# Designing a minibinder against the thioesterase YigI

The binder covers a patch of β-strands and adjoining loops on YigI, a medium/long-chain acyl-CoA thioesterase from Alphaproteobacteria. This surface combines hydrophobic side chains, a run of glycines with accessible backbone, and several arginines.

Target sequence: MVVKEEGPSGFQQLLGYRLTEWTEGQAVLELDMDHKHTNRAGVLHGGVLATLIDTACGFAATFCPLPGRVRRVVTLSLTTNFTGQARHGTLRAVAKKTGGGSRIVFCQADVVDEHGKLIASGQGSFRYRSGSEHPEGVAL

Starting binder, 83 residues: VSVEDLTPDERLEAEALAQIFLDILRGEENGEGYGPVPYEDLTPDEQAAYEEVRAAREERNLDDDEGIFDAAYRIAVRFIAEQ

Co-folded model of the target and the binder:
């Protein structure tokens, strides 16, 4: 379990995903599926997949291990390809930084089920908020 | 400066910056905030580049998103190349 000083957002509390791996340029989120995550067909909702991809990418871009410090980004664009279905179990969203410059960064993420089956993939562009482009971030 | 002077990543940065500029311009015209990055979140140098976009739009009487984006992209390419 990764320890992060900043508490969960309201959306994180609602959906229930958790950050399980976090290093420079990489992040993994996990989500235990529940009924609230499914569409009318009982299949994992595409919106949940998009959220996992967006958020995992955001964590990959904002690694900040310093006590009392944080880095923040805003999503500029997000593209998601839905390639598989999930109805139950634990999902892992695995993200990495793939490129960019000082202010704008690009990330990619895959969402897999417990068996390693690809459920969705995506990429996005993100812009660091002022000060967050630096590894030391800003005061929390 | 031309797009050939940029790396593939820099070209994508220029595209993202051009879209930011287009969103800000459309927000001003519509009287509402538009897009994820408002004008005040731009750096001073980015703000100057945006003002070039606004000026180009007026001088060339550009009305559609494709034309405005093309102007913004050319300016963003020069901006990124100069960084």
């Amino acid at each position: 379990m990764v320890v992060k000083e900043e508490g969960p957002s309201g959306f994180q509390q609602l959906l229930g995903y958790r950050l399980t791996e976090w290093t420079e340029g990489q992040a993994v989120l996990e989500l235990d599926m529940d009924h609230k995550h499914t569409n009318r067909a009982g299949v994992l909702h595409g919106g949940v997949l998009a959220t996992l991809i967006d958020t995992a990418c955001g964590f990959a871009a904002t690694f900040c291990p310093l006590p009392g410090r944080v880095r923040r980004v805003v999503t500029l664009s997000l593209t998601t390809n839905f390639t598989g279905q999930a109805r139950h179990g634990t999902l892992r969203a695995v993200a990495k930084k793939t490129g960019g410059g000082s202010r704008i960064v690009f990330c990619q993420a895959d969402v897999v089920d417990e068996h390693g089956k690809l459920i969705a993939s995506g990429q996005g562009s993100f812009r660091y908020r002022s000060g967050s482009e630096h590894p030391e971030g800003v005061a929390l | 400066v031309s797009v050939e002077d940029l790396t593939p990543d820099e070209r994508l940065e220029a595209e993202a910056l051009a879209q930011i500029f287009l969103d800000i311009l459309r927000g001003e015209e519509n009287g509402e905030g538009y897009g994820p990055v408002p004008y005040e979140d731009l750096t001073p140098d980015e703000q100057a580049a945006y003002e070039e976009v606004r000026a180009a739009r007026e001088e060339r009487n550009l009305d559609d998103d494709e034309g405005i984006f093309d102007a913004a992209y050319r300016i963003a390419v020069r901006f990124i190349a100069e960084q």

All structures and outcomes here are computed predictions, not measurements, and real binding may differ.

The binder's first helix lies across the target's Leu76, Ile104 and Phe106 and hydrogen-bonds to the glycine run. The following loop and second helix meet target Arg127, and the loop also reaches target Arg129. Each mutant is made from the current lead, initially the starting binder, and compared with it.

## 1. What does changing leucine 12 to glutamine do?

Result: Predicted binding is essentially unchanged, and the starting binder stays the lead. Leu12, in the first helix, rests against target Phe106. The mutant cannot be placed reliably, so glutamine's contacts are unknown.

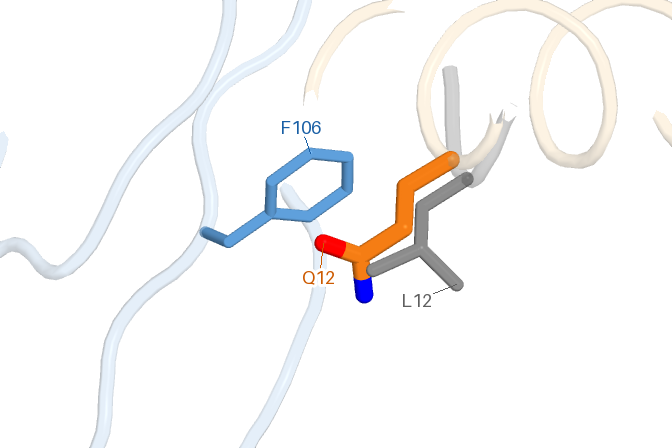
Leucine 12 to glutamine beside target Phe106, with the old side chain gray, the new one orange and the target blue. In every panel, a dashed line is a polar contact in that particular model; the text goes by what most predictions agree on, which may be fewer bonds.

## 2. What about glutamate 13 to threonine, leucine 17 to methionine and valine 37 to isoleucine?

Result: Predicted binding is reduced. In the lead, Glu13 lies against target Gly100 and Phe106 and hydrogen-bonds to the backbone of target Gly101. Threonine may be too short for that bond, though the mutant's pose is uncertain.

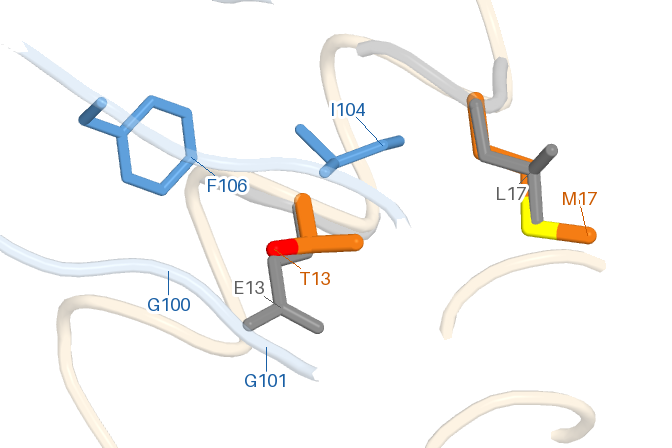
Glutamate 13 to threonine and leucine 17 to methionine, overlaid on the lead's pose near target Gly101, Ile104 and Phe106.

## 3. How do glutamate 13 to arginine, alanine 16 to glycine, proline 36 to alanine and aspartate 41 to glutamate fare?

Result: They are predicted to destabilize the complex. The lead's Ala16 touches target Ile104, and its Pro36 touches target Leu76. No dependable pose emerges, but trimming these side chains or reversing the charge at position 13 could be costly.

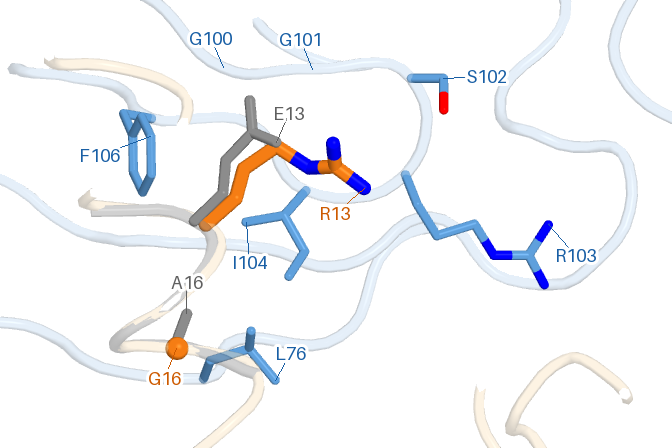
Glutamate 13 to arginine and alanine 16 to glycine, overlaid on the lead's pose near target Gly101, Ile104 and Phe106.

## 4. What follows from aspartate 9 to glutamate, aspartate 41 to glutamate and glutamate 46 to methionine?

Result: This mutant is inferior by the score. In the lead, Asp9 hydrogen-bonds to the backbone of target Gly100, while Asp41 and Glu46 form salt bridges with target Arg129 and Arg127, respectively. The new geometry is unclear, but uncharged methionine cannot keep a salt bridge.

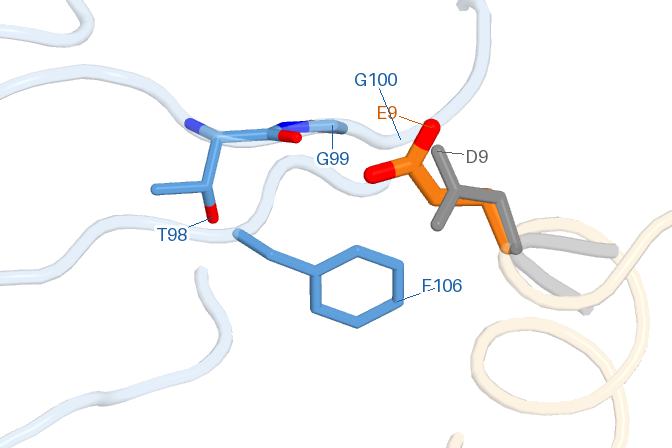
Aspartate 9 to glutamate, superimposed on the lead's pose by target Gly99 and Gly100.

## 5. What about leucine 12 to aspartate, alanine 16 to isoleucine, isoleucine 20 to leucine and leucine 42 to arginine?

Result: The set is expected to reduce affinity. The lead's Leu12, Ala16 and Ile20 cover target Phe106, Ile104 and Leu76. Added charge or bulk may fit this hydrophobic strip poorly, although no reliable pose confirms it.

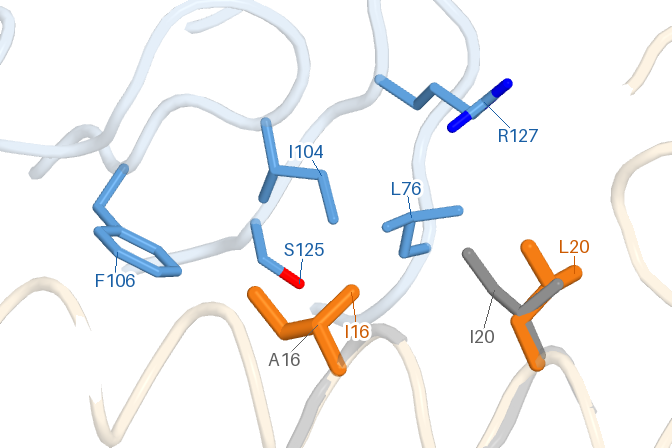
Isoleucine 20 to leucine and alanine 16 to isoleucine, overlaid on the lead's pose near target Leu76 and Ile104.

## 6. What comes of aspartate 9 to glutamate, leucine 12 to tyrosine and glutamate 13 to aspartate?

Result: Predicted binding is reduced. Both original acids hydrogen-bond to the target's glycine run. Their replacements keep the charge but alter the reach, which may matter, as may the bulkier tyrosine. The new contacts are unresolved.

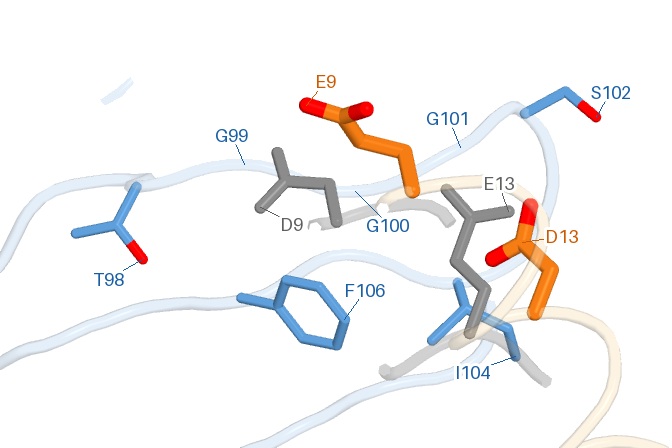
Glutamate 13 to aspartate and aspartate 9 to glutamate beside target Gly100 and Gly101.

## 7. How do glutamate 13 to histidine, isoleucine 20 to alanine, threonine 43 to leucine and glutamate 46 to methionine compare?

Result: By the score, the mutant is inferior. Its placement is uncertain, but alanine offers target Leu76 less surface than Ile20 does, and methionine lacks the charge that pairs with target Arg127.

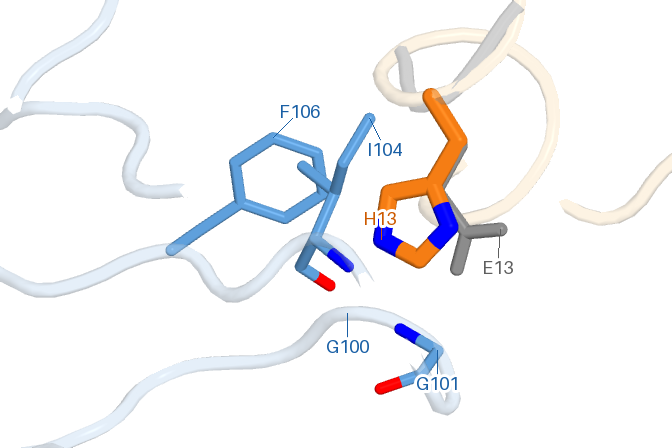
Glutamate 13 to histidine, superimposed on the lead's pose by target Gly100, Gly101 and Phe106.

## 8. What about glutamate 13 to methionine, leucine 17 to phenylalanine, leucine 42 to glutamine and glutamate 46 to isoleucine?

Result: A less stable complex is predicted. The lead's Leu17 and Leu42 only graze the target, so losing the polar contacts of Glu13 and Glu46 is a plausible cause. There is no trustworthy pose to check this against.

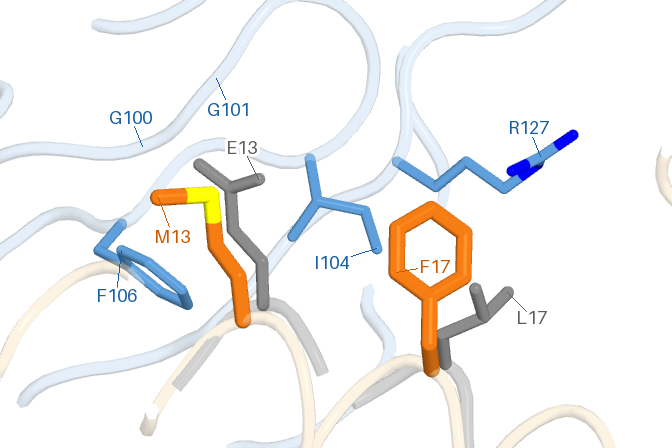
Glutamate 13 to methionine and leucine 17 to phenylalanine, overlaid on the lead's pose near target Gly101 and Ile104.

## 9. What follows from aspartate 9 to asparagine, leucine 12 to glutamine and leucine 17 to tyrosine?

Result: Predicted binding is improved, and this mutant becomes the current lead. Asn9 keeps the backbone hydrogen bond to target Gly100 and also nestles against it, while Gln12 still covers target Phe106. Tyr17 presses on target Ile104, which leucine hardly reaches, and binder Thr43 gains contact with target Arg103. Since Gln12 alone changes little, the other substitutions probably contribute, but neither is isolated.

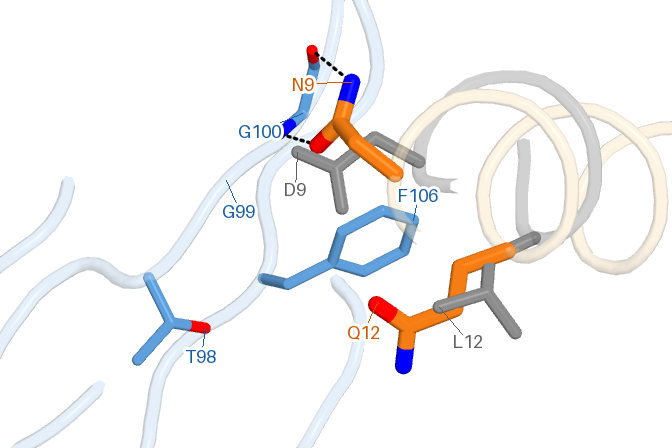
Aspartate 9 to asparagine and leucine 12 to glutamine beside target Gly100 and Phe106.

## 10. How do asparagine 9 to phenylalanine, glutamine 12 to lysine, glutamate 13 to leucine and proline 36 to asparagine fare?

Result: Together they are expected to reduce affinity. In this lead, Glu13 leans on target Ile104 and Asn9 hydrogen-bonds to target Gly100. Phenylalanine's side chain cannot make that bond, one possible cost in a mutant whose pose is unsettled.

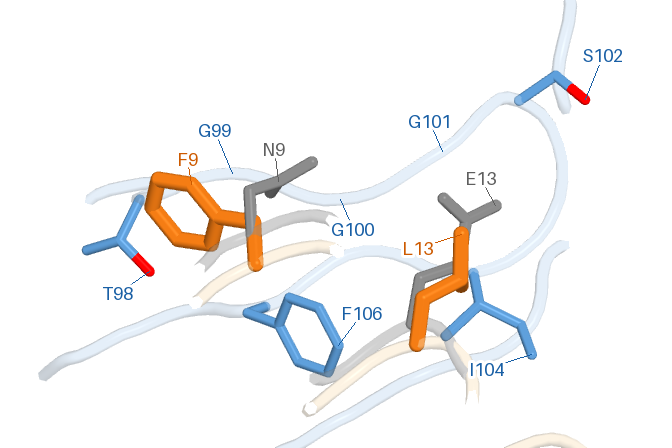
Asparagine 9 to phenylalanine and glutamate 13 to leucine near target Gly100 and Ile104.

## 11. What comes of glutamine 12 to leucine, tyrosine 17 to leucine and glutamate 82 to alanine?

Result: Predicted binding is reduced. Leu12 still meets target Phe106, but Leu17 only brushes target Ile104, suggesting that tyrosine's reach is useful. Binder Asn9 loses its packing against target Gly100, and binder Glu13 shifts from target Ile104 to the glycine run. Position 82 has no stable target contact either way.

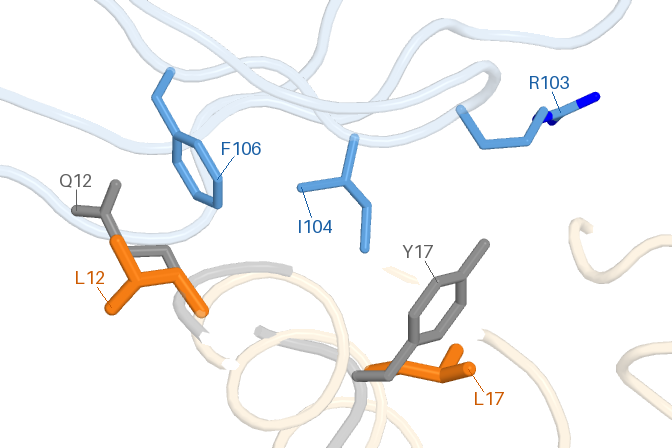
Glutamine 12 to leucine and tyrosine 17 to leucine beside target Ile104 and Phe106.

## 12. What about alanine 16 to valine, tyrosine 17 to phenylalanine and valine 37 to isoleucine?

Result: This mutant is far inferior by the score. The lead's Ala16 and Tyr17 both sit against target Ile104. Branched valine may crowd that spot or strain the helix, and the lost hydroxyl may matter, but the pose is too uncertain to tell.

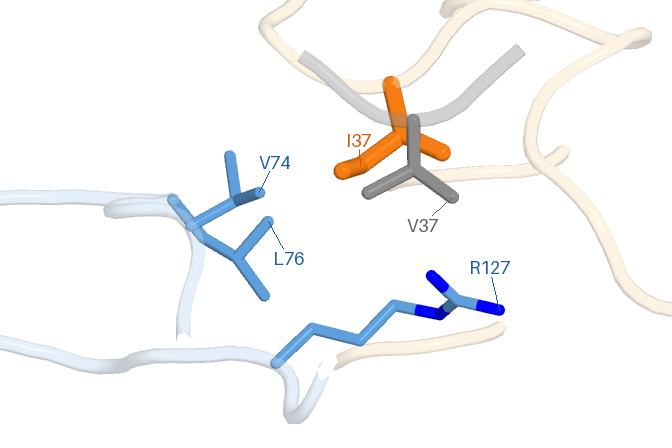
Valine 37 to isoleucine near target Val74, Leu76 and Arg127.

## 13. How do valine 37 to isoleucine, alanine 71 to leucine, isoleucine 75 to valine and glutamate 82 to alanine compare?

Result: They are expected to enhance affinity, and all four pass into the current lead. In the binder's loop, Val37 touches target Arg127, whereas the larger Ile37 also reaches hydrophobic target Val74 and Leu76. That may explain the gain, although Ile37 also appears in the inferior mutants 2 and 12. The other substitutions, in the third helix, make no lasting target contact but could act indirectly.

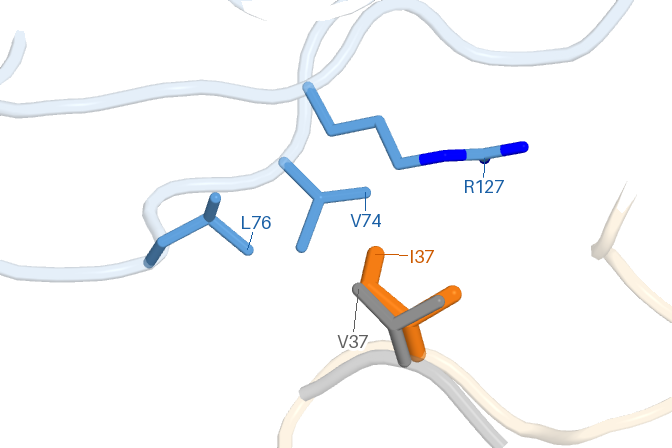
Valine 37 to isoleucine beside target Val74, Leu76 and Arg127.

## 14. What follows from glutamine 12 to serine, proline 36 to aspartate and glutamate 46 to glutamine?

Result: Predicted binding is sharply reduced. The mutant has no reliable placement, but aspartate would put a charge where Pro36 meets target Leu76, and glutamine would forfeit the salt bridge to target Arg127.

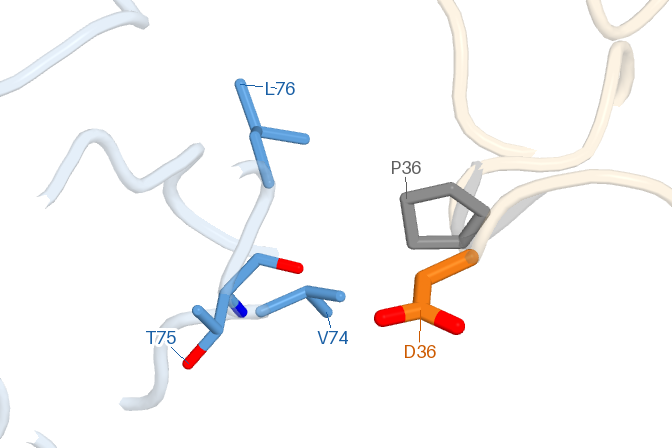
Proline 36 to aspartate, overlaid on the lead's pose by target Val74, Thr75 and Leu76.

## 15. What does changing alanine 16 to glycine do?

Result: This substitution alone is predicted to destabilize the complex greatly. Glycine lacks the methyl group that touches target Ile104, and it tends to loosen helices. Without a dependable pose, either explanation remains possible.

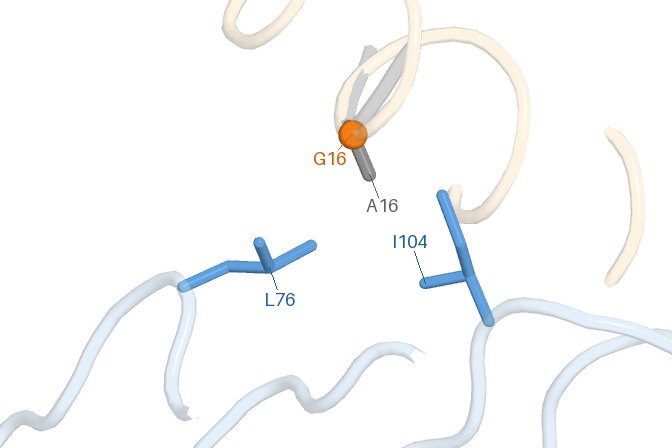
Alanine 16 to glycine near target Leu76 and Ile104.

## 16. What does changing threonine 43 to aspartate do?

Result: Predicted binding is greatly improved, making this mutant the current lead. Thr43, in the loop, simply rests against target Arg103. Asp43 forms salt bridges with target Arg103 and Arg127 and hydrogen-bonds to target Ser130. Binder Asp45 and Glu46 also gain salt bridges to target Arg103. This network apparently outweighs repulsion from nearby target Glu133.

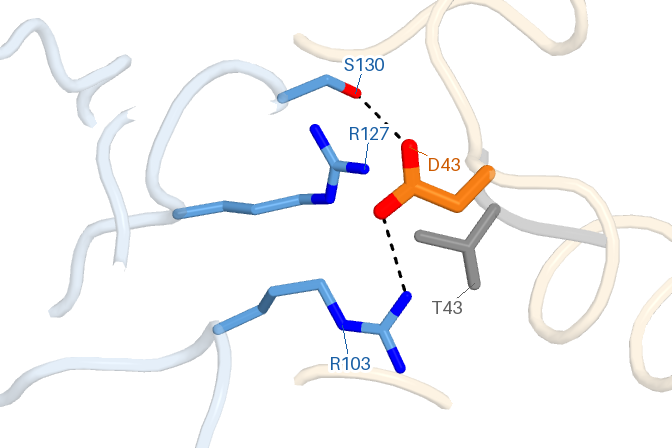
Threonine 43 to aspartate among target Arg103, Arg127 and Ser130.

## Which design is best overall?

Mutant 16, which also carries the substitutions of mutants 9 and 13, is far superior to the start by the score, and its interface is predicted with confidence.

Final sequence: VSVEDLTPNERQEAEAYAQIFLDILRGEENGEGYGPIPYEDLDPDEQAAYEEVRAAREERNLDDDEGIFDLAYRVAVRFIAAQ

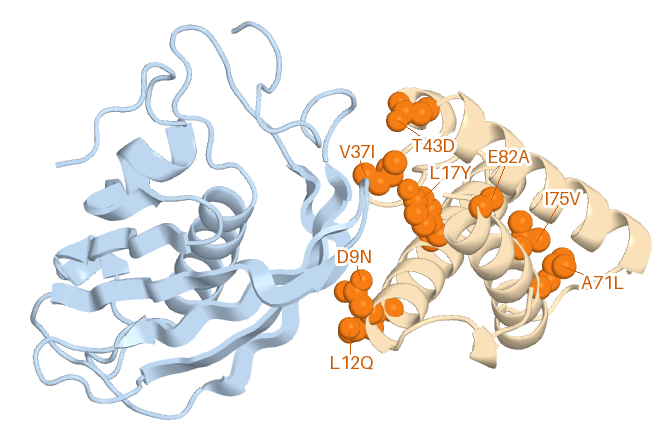
The final complex, with the target pale blue, the binder pale orange and side chains that differ from the start as orange spheres.

## What does this target want from a binder?

The predictions favor close cover of the hydrophobic strands: small Ala16 and aromatic Tyr17 on target Ile104, nonpolar Ile20 and Pro36 on target Leu76, and Ile37 spanning target Val74, Leu76 and Arg127. Along the glycine run, they favor side chains that can hydrogen-bond to backbone, here binder Asn9 and Glu13. Binder position 12 accepts leucine or glutamine. Opposite target Arg103 and Arg127, they favor an acidic cluster of Asp43, Asp45 and Glu46.

The clearest evidence, from single substitutions, is for aspartate at binder position 43 and against glycine at 16. Combined substitutions argue more tentatively against adding bulk at 16, replacing Glu13 or Glu46, and putting charge at 12 or 36, which face hydrophobic target side chains.